# Substitutions in a minibinder against bacterial thiol peroxidase

The target is a bacterial thiol peroxidase.

Target sequence: MSIERSRIVTFAGNPVTLIGSEIRVGDKAPNFEVLANDLSKVTLEDSKGKVRLISCVPSLDTGVCDAQTRQFNQLASNLGNDVEVLTISVDLPFAQKRWCGAAGIEQAQTLSDHFKMSFGTAYGTYIKEHRLECRAVFVVDENDVVQYVEYVPEITEHPNYEAAIQAIKSFIKVKK

Starting minibinder: DEEFRAYRLLGEAREEVHRRIEAAFAEGDAGWRELIASVRRLGRSDPLPGSLSRRLLRDYADQLEEYREFYRRQ

The two are predicted to dock like this:
């Protein structure tokens, strides 16, 4: 039975319930199974050995989700092959592909949690009432250890882009 | 209000798809047809023609048809 967490985030000021346990810095990052745009399965293990920026958004076709995805896509472009940017939402895979094409997104990968809610359940981002993801950002290092966590308290607001970027840059600089 | 109810109903449809998706893969095209039909029936459970609920569920079912068609061709 999945844990239900109340009073963690709001959606346009309305309380919502998150399903799943809170992820904390230092945790071993849970695995998940999501779908790429071509319906192939993607897991956390597929990017092991890279630092992963996980950008979790309710829906790609909203203004804040669009901005969040574009910001992290720009980050991925600047950092090259040292970072994998994973954008997760409950949008269906073909809808995500159409969004990427229209937006000119080349570096960030969009991944669908639609059918299984595997990511949402494992990372505690699953909004029970709407079966959406809340807005969240995670940084997972190359050894699957969580190094940054933000559950955005009001889902319609932006995440802390600078904090997430600094967390990633710290790992990249230390390795070099 | 109408928006809140409509998005709650869409969430119910997503949950129904979640419960049935493995059966759809196992049963092939017939399973996909029944899955999509169940989503369309849920949309029609709102008594107001042209309501947001009906539009959202119709759009969702139409998106699911893309996957039925994809898997039918495989």
């Amino acid at each position: 039975m999945s844990i239900e967490r109340s009073r963690i985030v709001t959606f346009a000021g309305n309380p919502v319930t998150l399903i799943g346990s809170e992820i904390r810095v230092g945790d071993k990052a849970p695995n998940f199974e999501v779908l790429a745009n071509d319906l192939s399965k993607v897991t956390l293990e597929d990017s092991k050995g890279k630092v992963r920026l996980i950008s979790c958004v309710p829906s790609l076709d909203t203004g804040v989700c669009d901005a969040q995805t574009r910001q992290f896509n720009q980050l991925a472009s600047n950092l090259g092959n040292d970072v994998e940017v994973l954008t997760i939402s409950v949008d269906l895979p073909f809808a995500q592909k159409r969004w990427c094409g229209a937006a000119g997104i080349e570096q960030a990968q969009t991944l669908s949690d639609h059918f299984k809610m595997s990511f949402g359940t494992a990372y505690g981002t699953y909004i029970k009432e709407h079966r959406l993801e809340c807005r969240a950002v995670f940084v997972v290092d190359e050894n699957d250890v969580v190094q940054y966590v933000e559950y955005v308290p009001e889902i319609t607001e932006h995440p802390n882009y600078e904090a997430a970027i600094q967390a990633i840059k710290s790992f990249i600089k230390v390795k070099k | 209000d109408e928006e809140f109810r409509a998005y709650r109903l869409l969430g119910e449809a997503r949950e129904e798809v979640h419960r049935r998706i493995e059966a759809a893969f196992a049963e092939g095209d017939a399973g996909w047809r029944e899955l999509i039909a169940s989503v369309r029936r849920l949309g029609r459970s709102d008594p107001l023609p042209g309501s947001l609920s009906r539009r959202l569920l119709r759009d969702y079912a139409d998106q699911l048809e893309e996957y039925r068609e994809f898997y039918r061709r495989q």

All structures and binding effects described here are computed predictions, not laboratory measurements.

## Y7S

The first mutant replaces Y7, on the binder's helix 1, with serine. The original tyrosine rests against target H130.

Predicted affinity increases greatly, and this mutant becomes the working design. S7 hydrogen bonds to H130, while binder F4 reaches target F11 and binder R8 meets target E129 and H130. The smaller side chain probably lets this end of the helix settle closer to the target's loops.

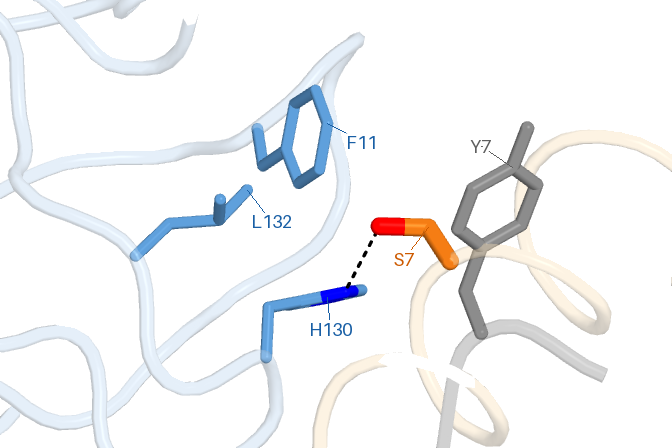
Y7S beside target F11, H130 and L132, with the old side chain in gray, the new one in orange and target residues in blue. Here and below, any dashes link polar atoms that lie close in one sampled model; some don't hold up in repeat predictions, and the text doesn't count them.

## F70W

On helix 3, binder F70 lies against target L39 and F94. Here it becomes tryptophan.

The substitution is predicted to be strongly deleterious, so F70 stays. W70 touches the same partners, but contacts shuffle elsewhere: binder Y67 trades target L92 for F115, and binder V17 and W32 lose F115. Accommodating the larger ring may disturb the surrounding hydrophobic fit.

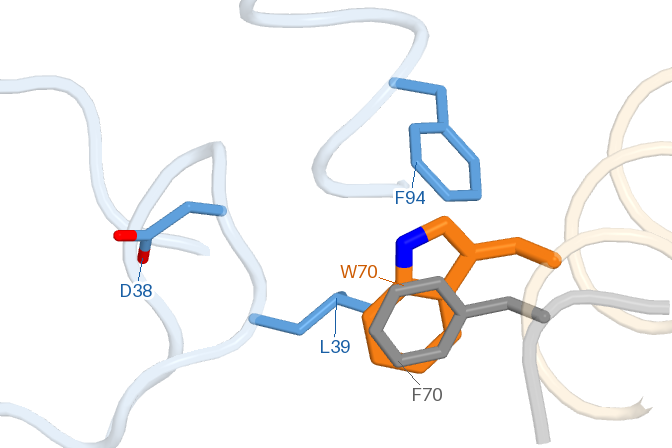
F70W with target D38, L39 and F94.

## E3F, F4Y, H18V and D59E

Binder E3 on helix 1 and D59 on helix 3 have no lasting target contacts. Binder F4 touches target F11, N14 and H130. Farther along helix 1, H18 lies against target K116 and R131, hydrogen bonding to R131 and the F115 backbone.

Together, the substitutions are predicted to be beneficial, and all four enter the working design. F3 now meets target F11, Y4 keeps its predecessor's partners, V18 sits against target F115, and E59 remains unengaged. Binder S7 also gains target F11, although binder V17 and W32 lose F115. Better coverage of the F11 ring is a plausible reason, but no single substitution can take the credit.

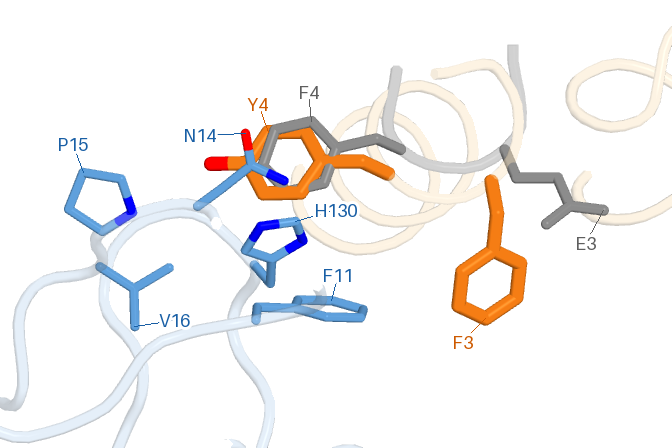
F4Y and E3F near target F11, N14 and H130.

## E66M

Binder E66, on helix 3, forms a salt bridge with target R98. This mutant puts methionine there.

Predicted affinity decreases, and the glutamate is retained. M66 nestles against target F94 and R98, but that nonpolar contact apparently does not repay the loss of the charge pair.

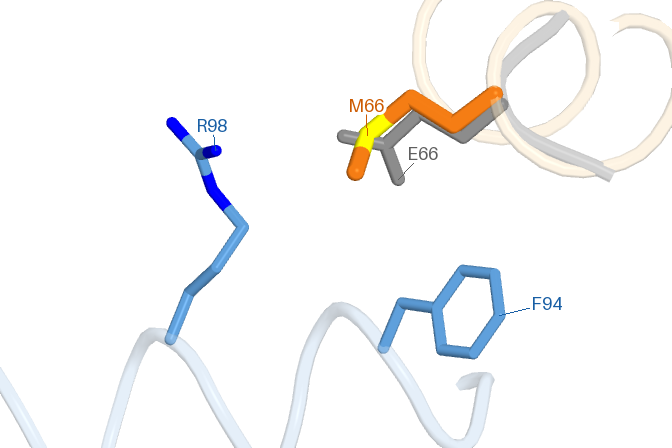
E66M alongside target F94 and R98.

## R14Q, Y60I, E66D and Y67V

Binder R14, on helix 1, touches target V90, H114 and R131 and hydrogen bonds to the backbone of H130 and R131. On helix 3, Y60 contacts target L92 and hydrogen bonds to H114, while E66 pairs with target R98. Binder Y67 covers target L92, P93 and F94, bonding to the F94 backbone.

This combination brings a large drop in predicted affinity and is set aside. No reliable bound arrangement emerges. All four side chains get shorter and may no longer reach their partners, though their effects cannot be separated.

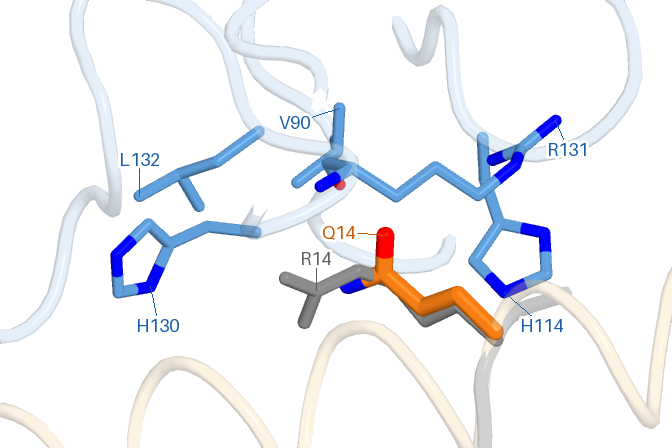
R14Q overlaid on the working design's pose, near target V90, H114, H130 and R131.

## E15D

Binder E15, on helix 1, leans on target R131. Aspartate keeps its charge on a shorter side chain.

The change is predicted to be neutral, and the working design keeps E15. D15 still touches R131 and adds a salt bridge to it. Such pairs can yield little net gain when water competes for both charges, which may be the case here.

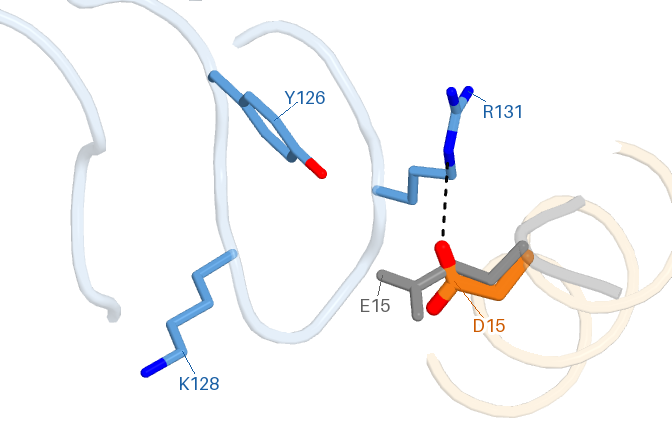
E15D with target Y126, K128 and R131.

## Y4F, S7Y, V18H and F70Y

Binder Y4 contacts target F11, N14 and H130, and binder S7 touches F11 while hydrogen bonding to H130. Binder V18 meets target F115, and binder F70 meets target L39 and F94.

The mutant is predicted to be strongly deleterious and is not kept. F4 holds only N14, Y7 merely grazes H130, H18 moves to target K116, and Y70 retains its partners. Binder F3 also loses F11, and binder R8 loses H130. Renewed bulk at position 7 is a likely contributor, given the earlier Y7S result.

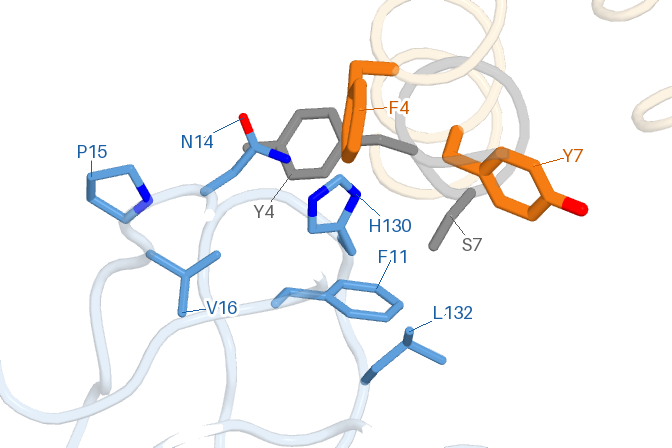
Y4F and S7Y near target F11, N14, H130 and L132.

## R8Y

Binder R8, on helix 1, lies against target H130 and hydrogen bonds to it through the binder's backbone. This mutant substitutes tyrosine.

Predicted affinity falls sharply, so R8 remains. Y8 finds no stable partner and the binder shifts, pulling its Y4 away from target N14 and H130 and its S7 away from target F11. The flexible arginine may help seat the helix in a way that a rigid ring cannot.

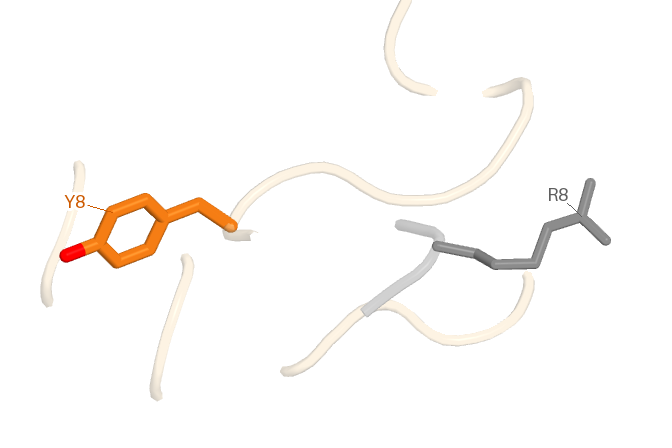
R8Y with the earlier binder overlaid on the new pose and no target residue near enough to draw.

## Y4H, R14P, Q63E and E66R

Binder Y4 sits among target F11, N14 and H130, and binder R14 grips the backbone of target H130 and R131. On helix 3, Q63 brushes target L92, A95 and R98, and E66 pairs with R98.

The set is predicted to be highly deleterious and is discarded. The binder cannot be placed with confidence, leaving only general chemistry as a guide. Proline tends to disrupt a helix, and arginine at position 66 would face another positive charge. Either could contribute.

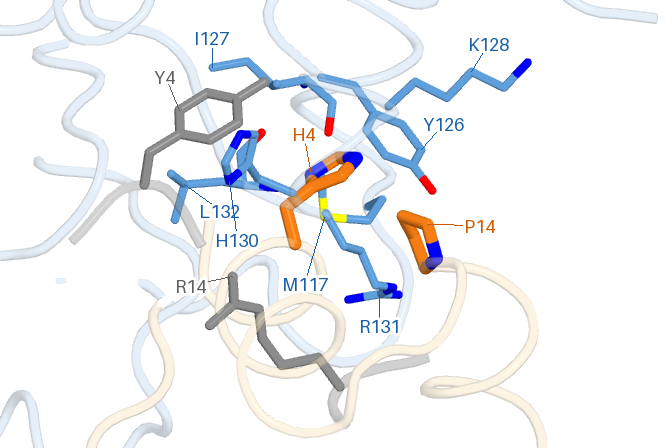
R14P and Y4H superimposed on the working design's pose, with target Y126, H130, R131 and L132.

## S7Y

Tyrosine now returns to binder position 7 alone, replacing the serine that touches target F11 and hydrogen bonds to H130.

A large decrease in predicted affinity follows, and serine stays. Y7 hydrogen bonds to target S59, D61 and D91 and touches V90 and L132, but in a shifted pose. Binder F3 leaves target F11, and binder R8 loses its bond to H130. The ring seems to find room only by displacing the helix, so a residue can gain contacts while the whole interface suffers.

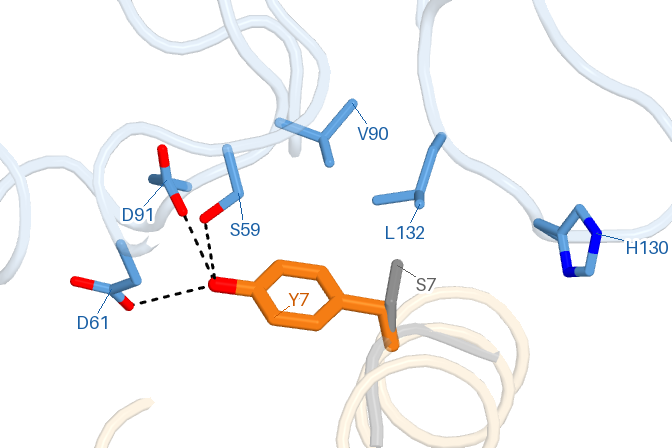
S7Y with the earlier binder overlaid on the new pose, among target S59, D61, D91 and H130.

## L64Q

Binder L64, on helix 3, rests against target L92. Here it becomes glutamine.

This substitution is predicted to be strongly deleterious, and leucine is kept. The prediction settles on no dependable pose. A polar amide is probably a poor match for L92, where it could be partly buried without a hydrogen bonding partner.

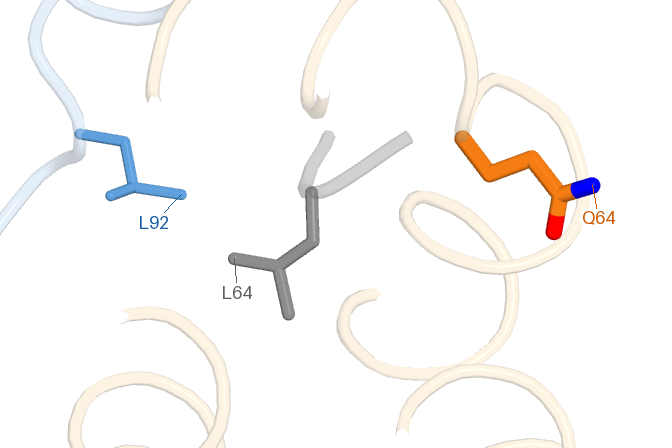
L64Q placed on the working design's pose, next to target L92.

## E66Q

Glutamine replaces binder E66, the salt bridge partner of target R98, preserving its shape while removing its charge.

Predicted affinity decreases steeply, leaving the working design unchanged. Q66 makes no persistent target contact. Together with E66M, this suggests that the negative charge matters. Methionine may have fared less badly because it offered some nonpolar contact in exchange.

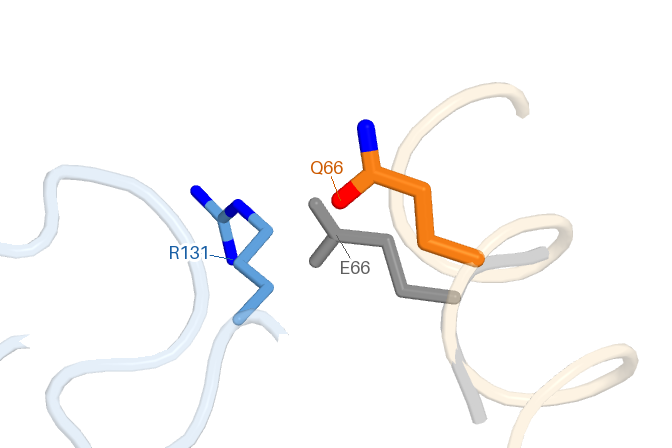
E66Q with the earlier binder overlaid on the new pose and target R131 drawn.

## R8P, R14S, I21Q and E66Q

Along helix 1, binder R8 contacts target H130, R14 bonds to the target backbone at H130 and R131, and I21 touches target F115. Binder E66 pairs with target R98.

The combination is predicted to be severely deleterious and is dropped. Its placement on the target is too uncertain to read contacts from. E66Q was already costly alone, and a helical proline, a shortened residue 14 and a polar group beside F115 could each add to the damage.

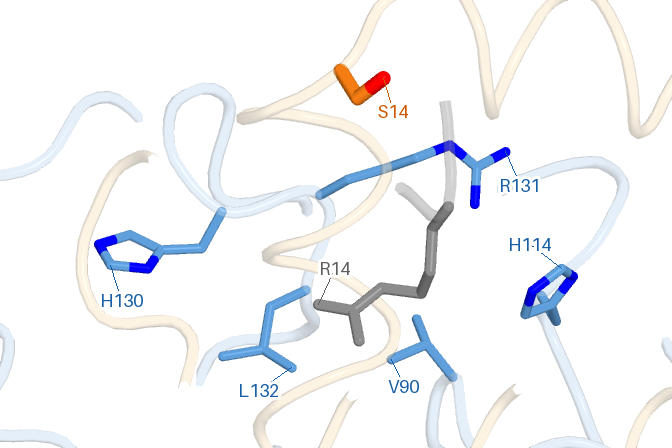
R14S overlaid on the working design's pose, near target V90, H114, H130 and R131.

## S7I, R8L, L64W and Y71W

Binder S7 and R8 both engage target H130. On helix 3, L64 touches target L92 and Y71 touches target L39.

Predicted affinity is far lower, and none of these substitutions carries forward. No trustworthy bound structure results. Isoleucine removes the serine hydroxyl and adds bulk, while the tryptophans may crowd helix 3's contact face, but the cause cannot be pinned to one position.

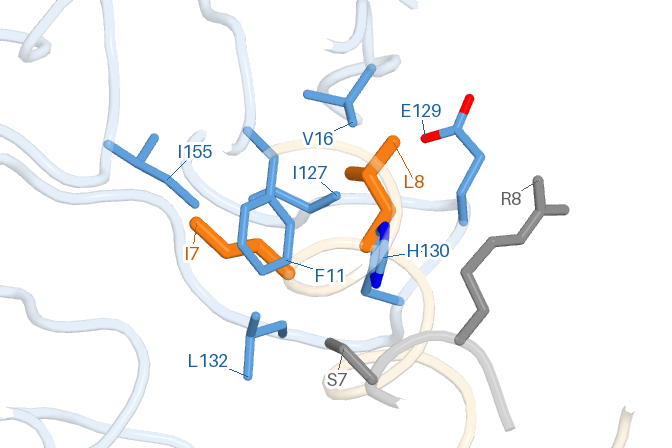
S7I and R8L superimposed on the working design's pose, with target F11, E129, H130 and L132.

## Q63N

Binder Q63 only skims target L92, A95 and R98. Asparagine shortens it by one methylene group.

The mutant is predicted to be strongly deleterious, so Q63 stays. N63 contacts target F94 and the binder moves, with its R8 and R14 losing their hydrogen bonds to target H130. Those losses may account for the drop, but the contacts do not explain why so small a change moves the binder.

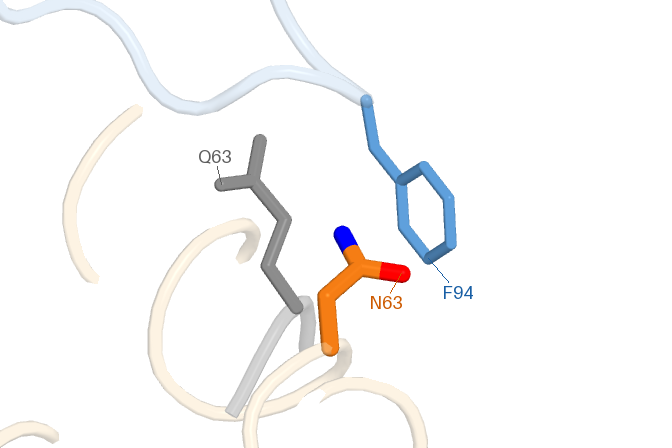
Q63N beside target F94, with the earlier binder overlaid on the new pose.

## Y4F, Y60D, F70W and Y71R

Binder Y4 meets target F11, N14 and H130, and binder Y60 spans target L92 and H114. Binder F70 and Y71 share target L39, with F70 also reaching F94.

Predicted affinity drops greatly, and the mutant is passed over. F4 keeps its partners, but D60 retains only L92, W70 only L39, and R71 has no steady partner. In the shifted pose, binder R14 gives up target H114 and H130 and pairs with D91. The helix 3 changes are the likelier cause, especially as F70W was deleterious alone.

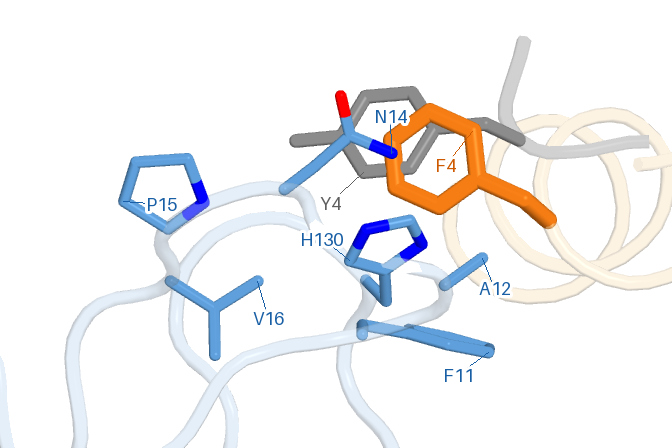
Y4F among target F11, A12, N14 and H130.

## F3M, Y4L, E15D and V18D

Binder F3 and Y4 both contact target F11, with Y4 also touching N14 and H130. Binder E15 rests on target R131, and binder V18 on target F115.

These substitutions are predicted to be strongly deleterious together and are not adopted. M3 and L4 still reach F11, though L4 exchanges H130 for target A12. D15 and D18 both form salt bridges with R131, and position 18 leaves F115. Since E15D alone was neutral, the missing aromatic rings or the charge at position 18 are the more probable causes.

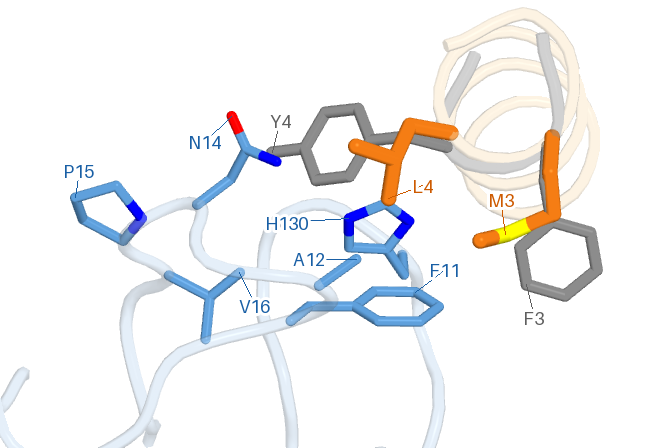
Y4L and F3M near target F11, A12, N14 and H130.

## The resulting design

The best design overall combines Y7S with E3F, F4Y, H18V and D59E. Its predicted affinity is far higher than the starting design's, and its interface is modelled with confidence.

Final sequence: DEFYRASRLLGEAREEVVRRIEAAFAEGDAGWRELIASVRRLGRSDPLPGSLSRRLLREYADQLEEYREFYRRQ

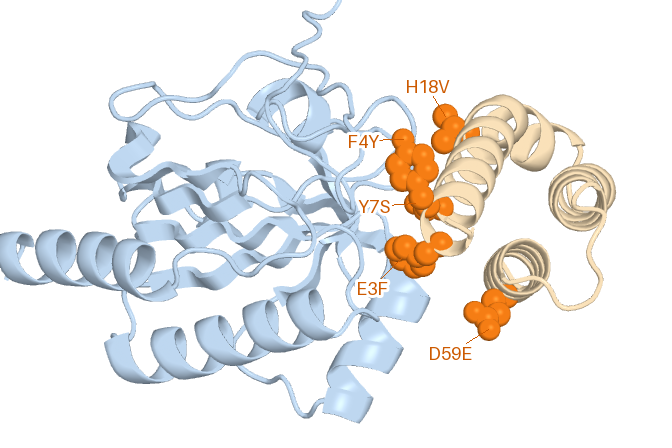
The whole final complex, with the target in pale blue, the binder in pale orange and side chains that differ from the start as orange spheres.

## What this target wants from a binder

On helix 1, the predictions favor a small polar residue at position 7, where serine hydrogen bonds to target H130, and arginine beside it at position 8. Aromatic residues at 3 and 4 cover target F11, R14 holds the target backbone at H130 and R131, and nonpolar residues at 18 and 21 meet target F115. Support for those five positions comes only from combined substitutions. Position 15 accepts either acidic residue.

On helix 3, the predictions favor leucine at 64 against target L92, phenylalanine at 70 against target L39 and F94, glutamate at 66 opposite target R98, and glutamine at 63. Tyrosines at 60, 67 and 71 complete this face, though none was changed alone.

The changes to avoid, by these predictions, are bulk at 7, tyrosine at 8, a shorter amide at 63, a polar group at 64, loss of the charge at 66 and tryptophan at 70. New contacts that come with a shifted binder are also disfavored: the preferred fit keeps helix 1 seated against target F11 and H130 while helix 3 covers the hydrophobic patch around target L92 and F94.